Nanobody recognition of a Reinekea dehydratase

The starting design was a nanobody that sat against a helix and a neighboring strand of its target, 4a-hydroxytetrahydrobiopterin dehydratase from Reinekea. All structures and outcomes described here were computed, not measured. Residues are numbered sequentially along each chain, without an antibody numbering scheme.

Target sequence: MSSHCQATKALTAAEVADYSRHLDSWEIAQQVDALVLKKSYHLNNFRVGTQFANQITELAESYQHHPEIRLRWGEVDVIWFTHSCNGLRPLDFKMAQKTDDLYCQLTQPQAPHSKEAL

Starting nanobody: EVQLVESGGGLVQPGGSLRLSCAASGGSISRAIMGWFRQAPGKEREFVAAIIVNVNHTAYADSVKGRFTISADNSKNTAYLQMNSLKPEDTAVYYCAKLGLGSPDDWGQGTLVTVSS

The two are predicted to dock like this:
Amino acid sequence: MSSHCQATKALTAAEVADYSRHLDSWEIAQQVDALVLKKSYHLNNFRVGTQFANQITELAESYQHHPEIRLRWGEVDVIWFTHSCNGLRPLDFKMAQKTDDLYCQLTQPQAPHSKEAL
Amino acid sequence: EVQLVESGGGLVQPGGSLRLSCAASGGSISRAIMGWFRQAPGKEREFVAAIIVNVNHTAYADSVKGRFTISADNSKNTAYLQMNSLKPEDTAVYYCAKLGLGSPDDWGQGTLVTVSS
Repeated sequence: MSSHCQATKALTAAEVADYSRHLDSWEIAQQVDALVLKKSYHLNNFRVGTQFANQITELAESYQHHPEIRLRWGEVDVIWFTHSCNGLRPLDFKMAQKTDDLYCQLTQPQAPHSKEAL
Repeated sequence: EVQLVESGGGLVQPGGSLRLSCAASGGSISRAIMGWFRQAPGKEREFVAAIIVNVNHTAYADSVKGRFTISADNSKNTAYLQMNSLKPEDTAVYYCAKLGLGSPDDWGQGTLVTVSS
């Protein structure tokens, strides 16, 4: 075998199903020839959307893994996938969940309820 | 909630072929991940094949690669499993599943496939 670089293989459809079980409202789509995770978020205005995108930027930098972000008035589209394997990896699902968490935090009017669990 | 009904099971000789169908009602399969699973007597249910329908992306268990083909027909809201070169080890109850993003999976009641001479 000429290379161990196959360690970054895209997930199979079965593995995608397993990882996607707990994601809410994300779509599996195809962009060119890559499977991607895609979600659109509603925001009150363009300024708040820009705030959300900046928070996603900080998330992406901390994990060294970067999404596609589309900004428009009242809406932010986010796409996660892994370029090196041209598909989906476990990290993409982790990023999707963390993106949801950022959105929830940004759109809450104050600190979270102290006893809320799930 | 989507209702799934499997059909096409039966008795077949080794080397034979069967085509299983999974007809869905109460919801569309077009944006779903559809899967086939099987359970032999006394064993755990195991993965056979899956398809991400809207992008026609498939995966197979190693034990069935090259012999089984999963497909879907959106116009009939139906997923299929073409099983060729059947072996006695393929004997099992075959279950269809709709695997949802952020929703509970839907399962069929199963169809028996027996491969025996």

The binder's Ile33, Phe47, Ala50, Ile52, His57, Ala59 and Leu99 covered a helical face formed by the target's Ala13, Ala14, Val16 and Ala17. Along the target strand, binder Asn54 hydrogen-bonded to the backbone of Ile28, while binder Val55 lay against Gln30 and nearby Leu35. In CDR3, Leu101 rested on target Ser20, Glu27 and Ile28, and Gly102 made a backbone hydrogen bond with target Leu23. Salt bridges joined binder Arg31 to target Glu27 and binder Asp105 to target Arg21.

Design 1. Predicted binding after R31L was worse than that of the starting design, which remained the working design. In CDR1, Arg31 had paired with the target's Glu27. Leucine cannot answer that negative charge, a possible reason why the variant could not be placed reliably on the target.

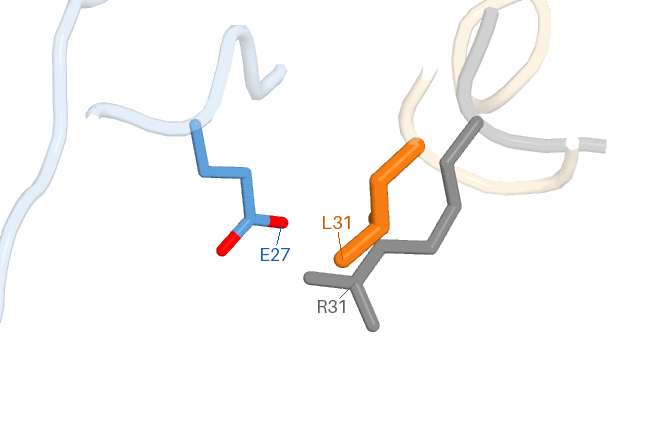
R31L beside target Glu27, with the old side chain in gray, the new one in orange and the target in blue. Throughout, dashed lines are the polar contacts of just the one model drawn; the text goes by what most predictions agree on, which may be fewer bonds.

Design 2. The L101P/G102D variant was predicted to be impaired in binding and was dropped. Its position on the target was uncertain. Proline restricts the backbone and shortens the side chain that had reached target Ile28, while aspartate adds bulk and charge where glycine had bonded to target Leu23. Either could have disturbed CDR3.

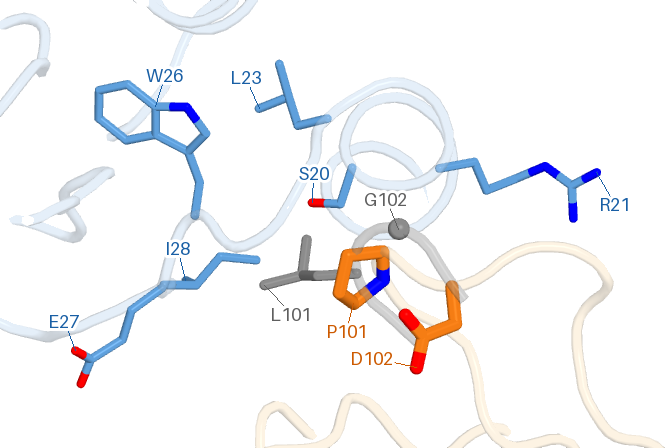
L101P/G102D with target Ser20, Arg21, Leu23, Trp26, Glu27 and Ile28.

Design 3. The predicted effect of R31N/H57S, judged against the working design, was a reduction in binding, and no dependable complex emerged. Asparagine is polar but cannot replace the salt bridge to target Glu27. Serine in CDR2 offers less surface than the histidine ring that had touched target Ala13 and Leu35. Neither edit was kept.

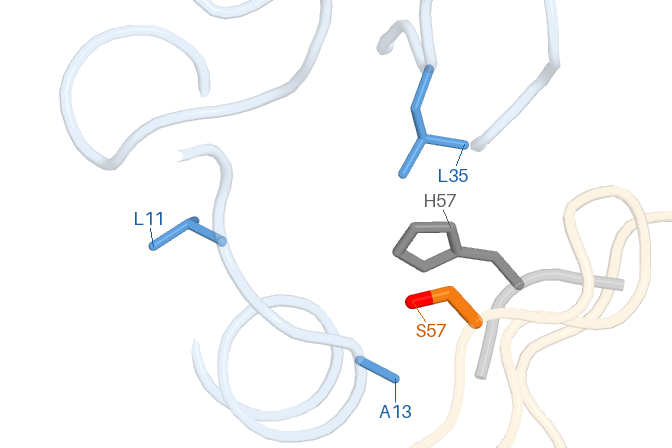
H57S with target Leu11, Ala13 and Leu35.

Design 4. Binding after V55T/L99S was predicted to be worse than that of the working design, so the pair was discarded. Val55 had lain against target Gln30 and Leu35, and Leu99 against target Ala17. Both edits put hydroxyl groups into hydrophobic contacts, which may explain why the binding geometry was left unresolved.

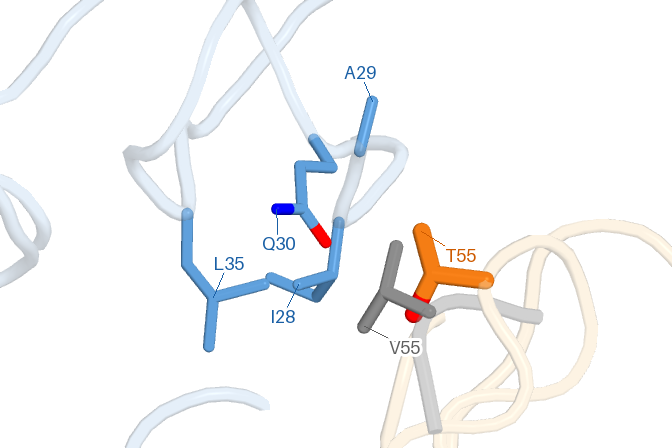
V55T with target Ile28, Ala29, Gln30 and Leu35.

Design 5. In predicted binding, the N56E variant was essentially unchanged, and the working design stood. Although this CDR2 position lay among contacting residues, neither asparagine nor glutamate touched the target consistently. The new charge apparently had no partner.

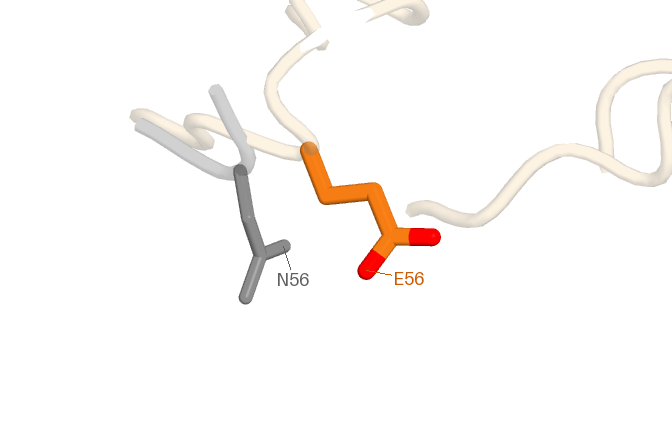
N56E, with no target residue close enough to be drawn.

Design 6. The predicted effect of L99M on binding was a large improvement, and this variant became the working design. Methionine covered target Ala17 as leucine had, but nearby Leu101 gained backbone hydrogen bonding with target Ser20. The unbranched, flexible side chain may have let CDR3 settle more favorably against the helix. The gain came even though binder Arg31 lost its salt bridge and binder His57 and Ala59 lost contact with target Ala13.

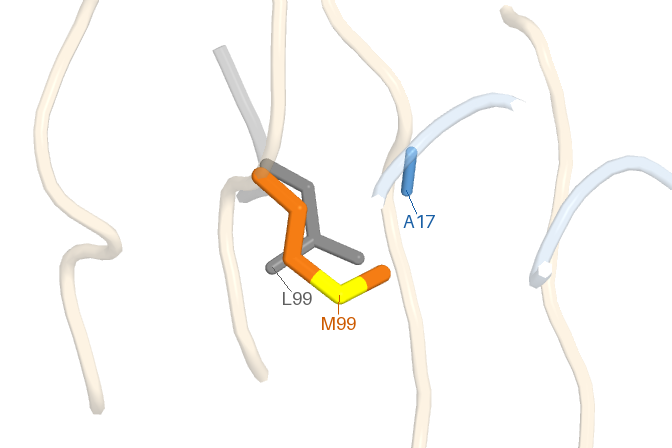
L99M beside target Ala17.

Design 7. Predicted binding after N56E, now made alongside Met99, was on par with that of the working design. Once more, neither side chain had a stable contact with the target, and Asn56 was retained.

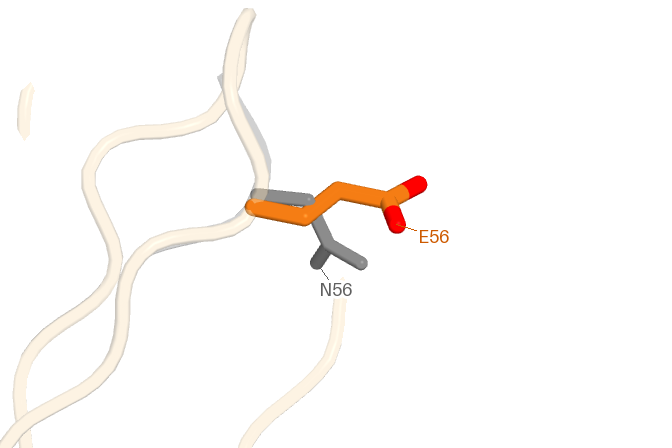
N56E in the Met99 background, with no target residue near enough to show.

Design 8. The A50F/D105W variant was predicted to be severely impaired in binding and was set aside. No trustworthy arrangement of the two proteins was found. Binder Ala50 had sat directly against target Ala13, probably leaving little room for a phenyl ring, and tryptophan removed the charge that had paired with target Arg21. The two effects could not be separated.

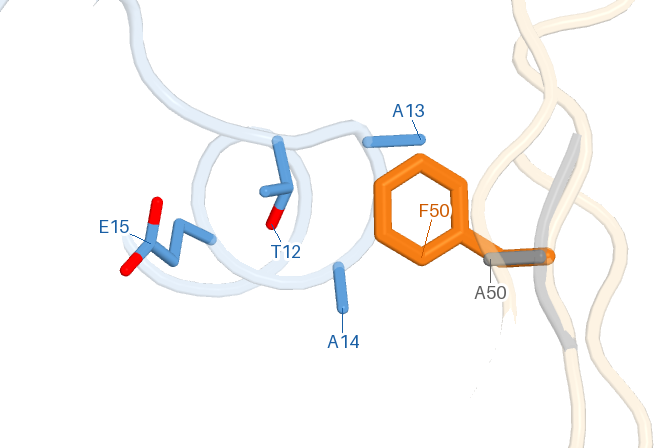
A50F, laid onto the earlier design's pose, with target Thr12, Ala13, Ala14 and Glu15.

Design 9. The effect of S28T/H57Y was a large improvement in predicted binding, and both edits entered the working design. Binder position 28, in CDR1, made no lasting target contact before or after. His57 had been touching only target Leu35, whereas Tyr57 also lay against Thr12 and Ala13 and hydrogen-bonded to the backbone of Leu11. A longer aromatic side chain with a hydroxyl tip plausibly suited this junction of loop and helix, although neither edit was tested alone.

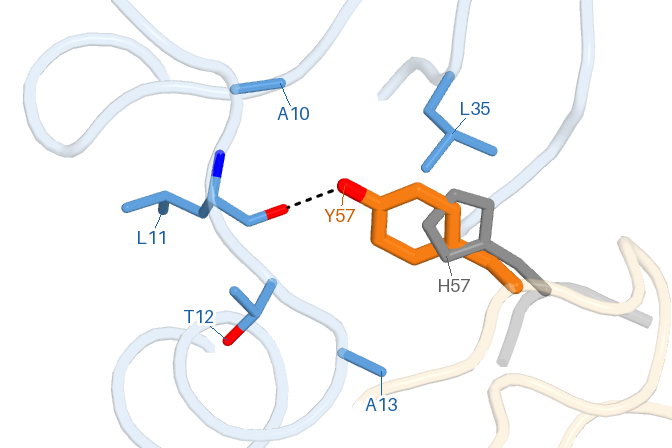
H57Y with target Ala10, Leu11, Thr12, Ala13 and Leu35.

Design 10. Binding after V55Y/D105Q was predicted to be far worse than that of the working design, and the variant, whose placement was unreliable, was abandoned. Val55 had fitted against target Ala29, Gln30 and Leu35, where tyrosine may have been too large. Glutamine at binder position 105 could still form hydrogen bonds, but not the salt bridge with target Arg21.

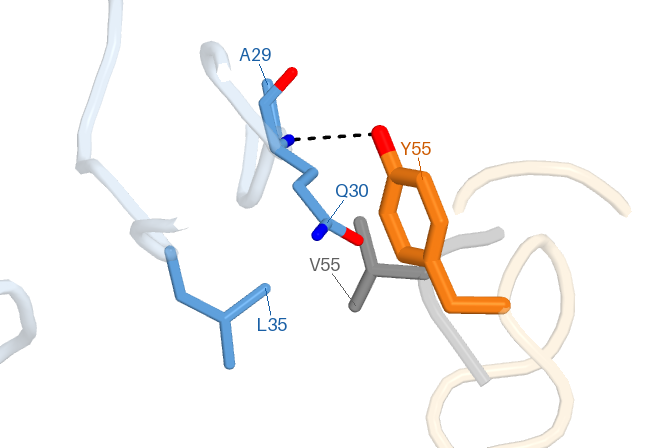
V55Y with target Ala29, Gln30 and Leu35.

Design 11. In predicted binding, the V55L variant was strongly impaired, so valine stayed. Leucine touched target Ile28, Ala29 and Gln30 but no longer Leu35. Binder Ile52 gained contact with target Leu35 and lost Val16, while binder Asn54 and Tyr57 both lost their hydrogen bonds to the target backbone. One extra carbon and a different branch point apparently shifted CDR2, suggesting that shape mattered here as well as hydrophobicity.

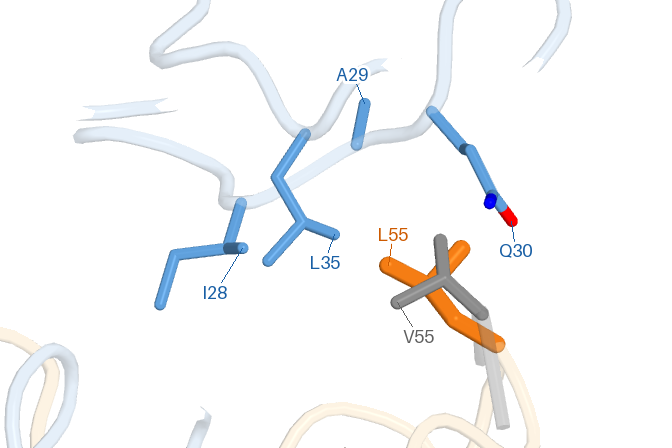
V55L with target Ile28, Ala29, Gln30 and Leu35.

Design 12. The predicted effect of T58V/S103K on binding was an improvement, and the pair was carried into the working design. Before and after, binder position 58 only grazed target Ala13, and position 103 only grazed target Arg21. The contacts did not explain the gain.

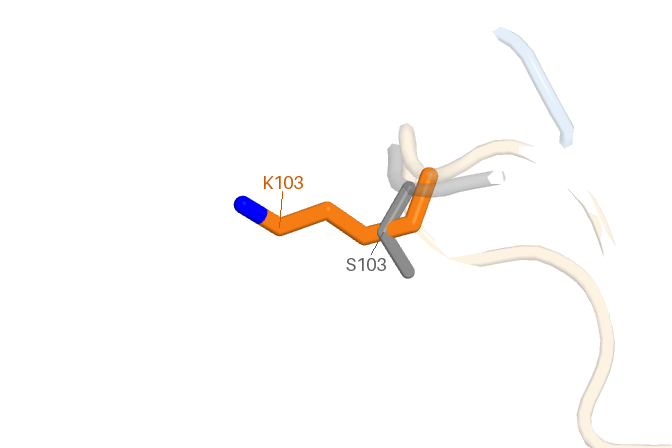
S103K, with no target residue close enough to be drawn.

Design 13. Predicted binding after N54F/V58Y was far worse than that of the working design, and neither edit was adopted. Phenylalanine cannot supply the hydrogen bond that Asn54 had made to the backbone of target Ile28, and tyrosine added bulk at the margin near target Ala13. Either might account for the lack of a well-defined complex.

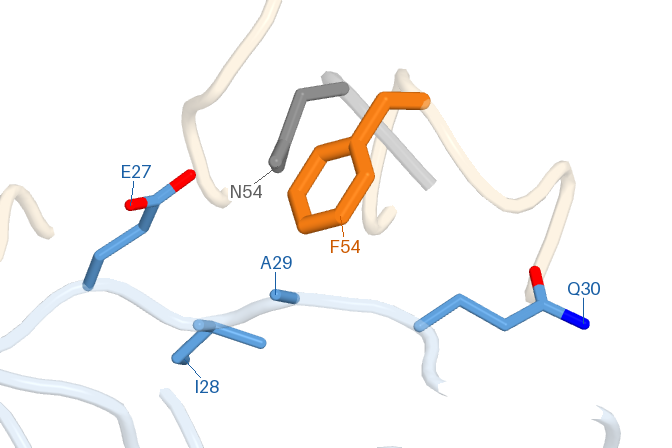
N54F with target Glu27, Ile28, Ala29 and Gln30.

Design 14. The Y57K/L101Y variant was predicted to be greatly impaired in binding and was not pursued. Its orientation on the target was doubtful. Lysine replaced the ring and hydroxyl that had engaged target Leu11, Thr12, Ala13 and Leu35. Tyrosine at binder position 101 may have crowded target Ile28 and displaced the backbone bonded to Ser20.

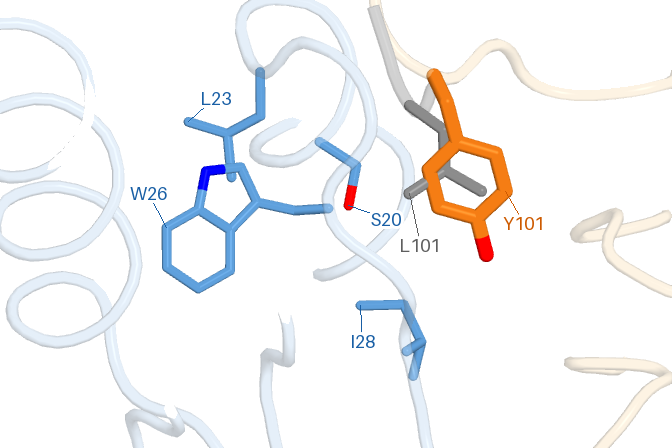
L101Y with target Ser20, Leu23, Trp26 and Ile28.

Design 15. The effect of G100A/D105S was a large reduction in predicted binding, leaving the working design unchanged. The variant had no convincing placement. Binder Gly100 had skimmed target Ala17, Ser20 and Arg21, where even a methyl group might crowd the helix or strain CDR3. Serine also gave up the salt bridge to target Arg21.

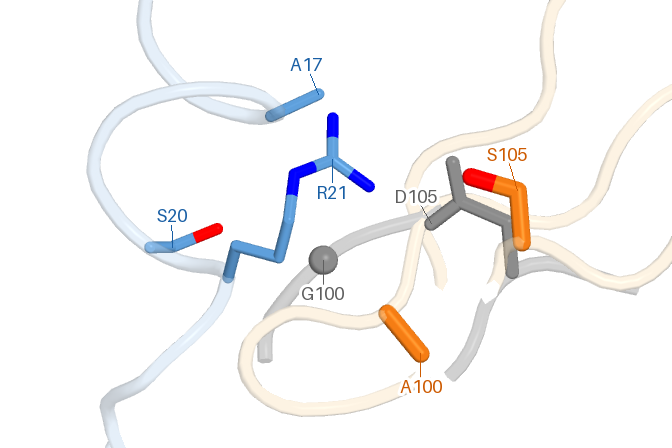
G100A/D105S, laid onto the earlier design's pose, with target Ala17, Ser20 and Arg21.

Design 16. Binding after A50I/K103Q was predicted to be far worse than that of the working design, and both edits were discarded. Ala50 had touched target Ala13 and Ala14, but isoleucine kept only Ala13. Binder Ile33 lost target Val16, framework Phe47 lost Ala14, and Tyr57 lost its hydrogen bond to Leu11. Gln103 merely brushed target Arg21 and Asp24. The pattern suggested that isoleucine propped the binder away from the helix, though the edit was not isolated.

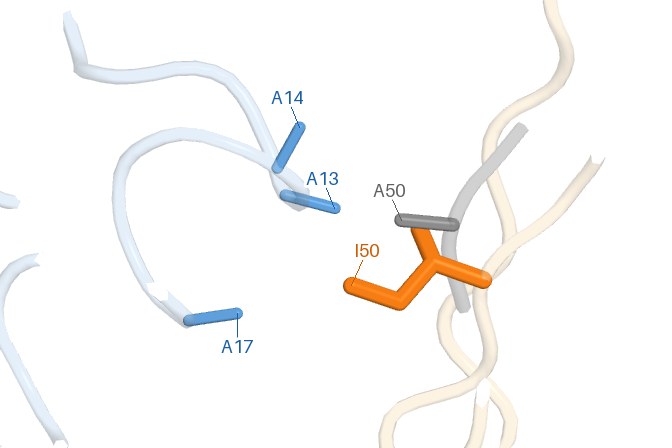
A50I with target Ala13, Ala14 and Ala17.

The best design overall was design 12, carrying S28T/H57Y/T58V/L99M/S103K. It was predicted to bind far better than the starting nanobody, through a confidently modelled interface that included both original salt bridges.

Final nanobody: EVQLVESGGGLVQPGGSLRLSCAASGGTISRAIMGWFRQAPGKEREFVAAIIVNVNYVAYADSVKGRFTISADNSKNTAYLQMNSLKPEDTAVYYCAKMGLGKPDDWGQGTLVTVSS

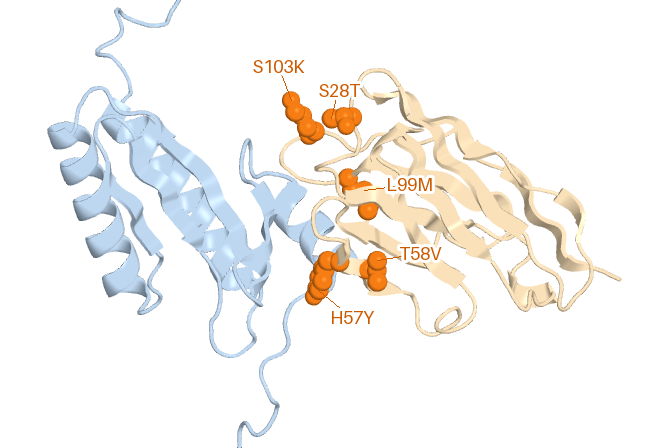
The whole final complex, with the target in pale blue, the binder in pale orange and side chains that differ from the start as orange spheres.

The predictions favored a close hydrophobic fit over the target's alanine-rich helix: small Ala50 opposite Ala13 and Ala14, flexible Met99 over Ala17, and support from the binder's unedited Ile33, Phe47, Ile52 and Ala59. Beside target Leu35, they favored compact valine at binder position 55 and tyrosine at 57, which could reach the backbone of target Leu11. Further hydrogen bonds ran from binder Asn54 to target Ile28, and from the backbone of binder Leu101 and Gly102 to target Ser20, Arg21 and Leu23.

Opposite charges at binder positions 31 and 105 suited target Glu27 and Arg21, although the first bridge was absent from one improved design and Asp105 was only ever changed alongside another residue. Binder position 56 accepted glutamate without predicted benefit. The predictions argued against removing those paired charges, adding bulk at binder positions 50, 54 and 55, putting small polar residues into hydrophobic contacts, or altering the Gly100–Leu101–Gly102 stretch of CDR3. Most of these cautions rested on paired edits, and the clearest single-edit evidence was for keeping Arg31 and Val55.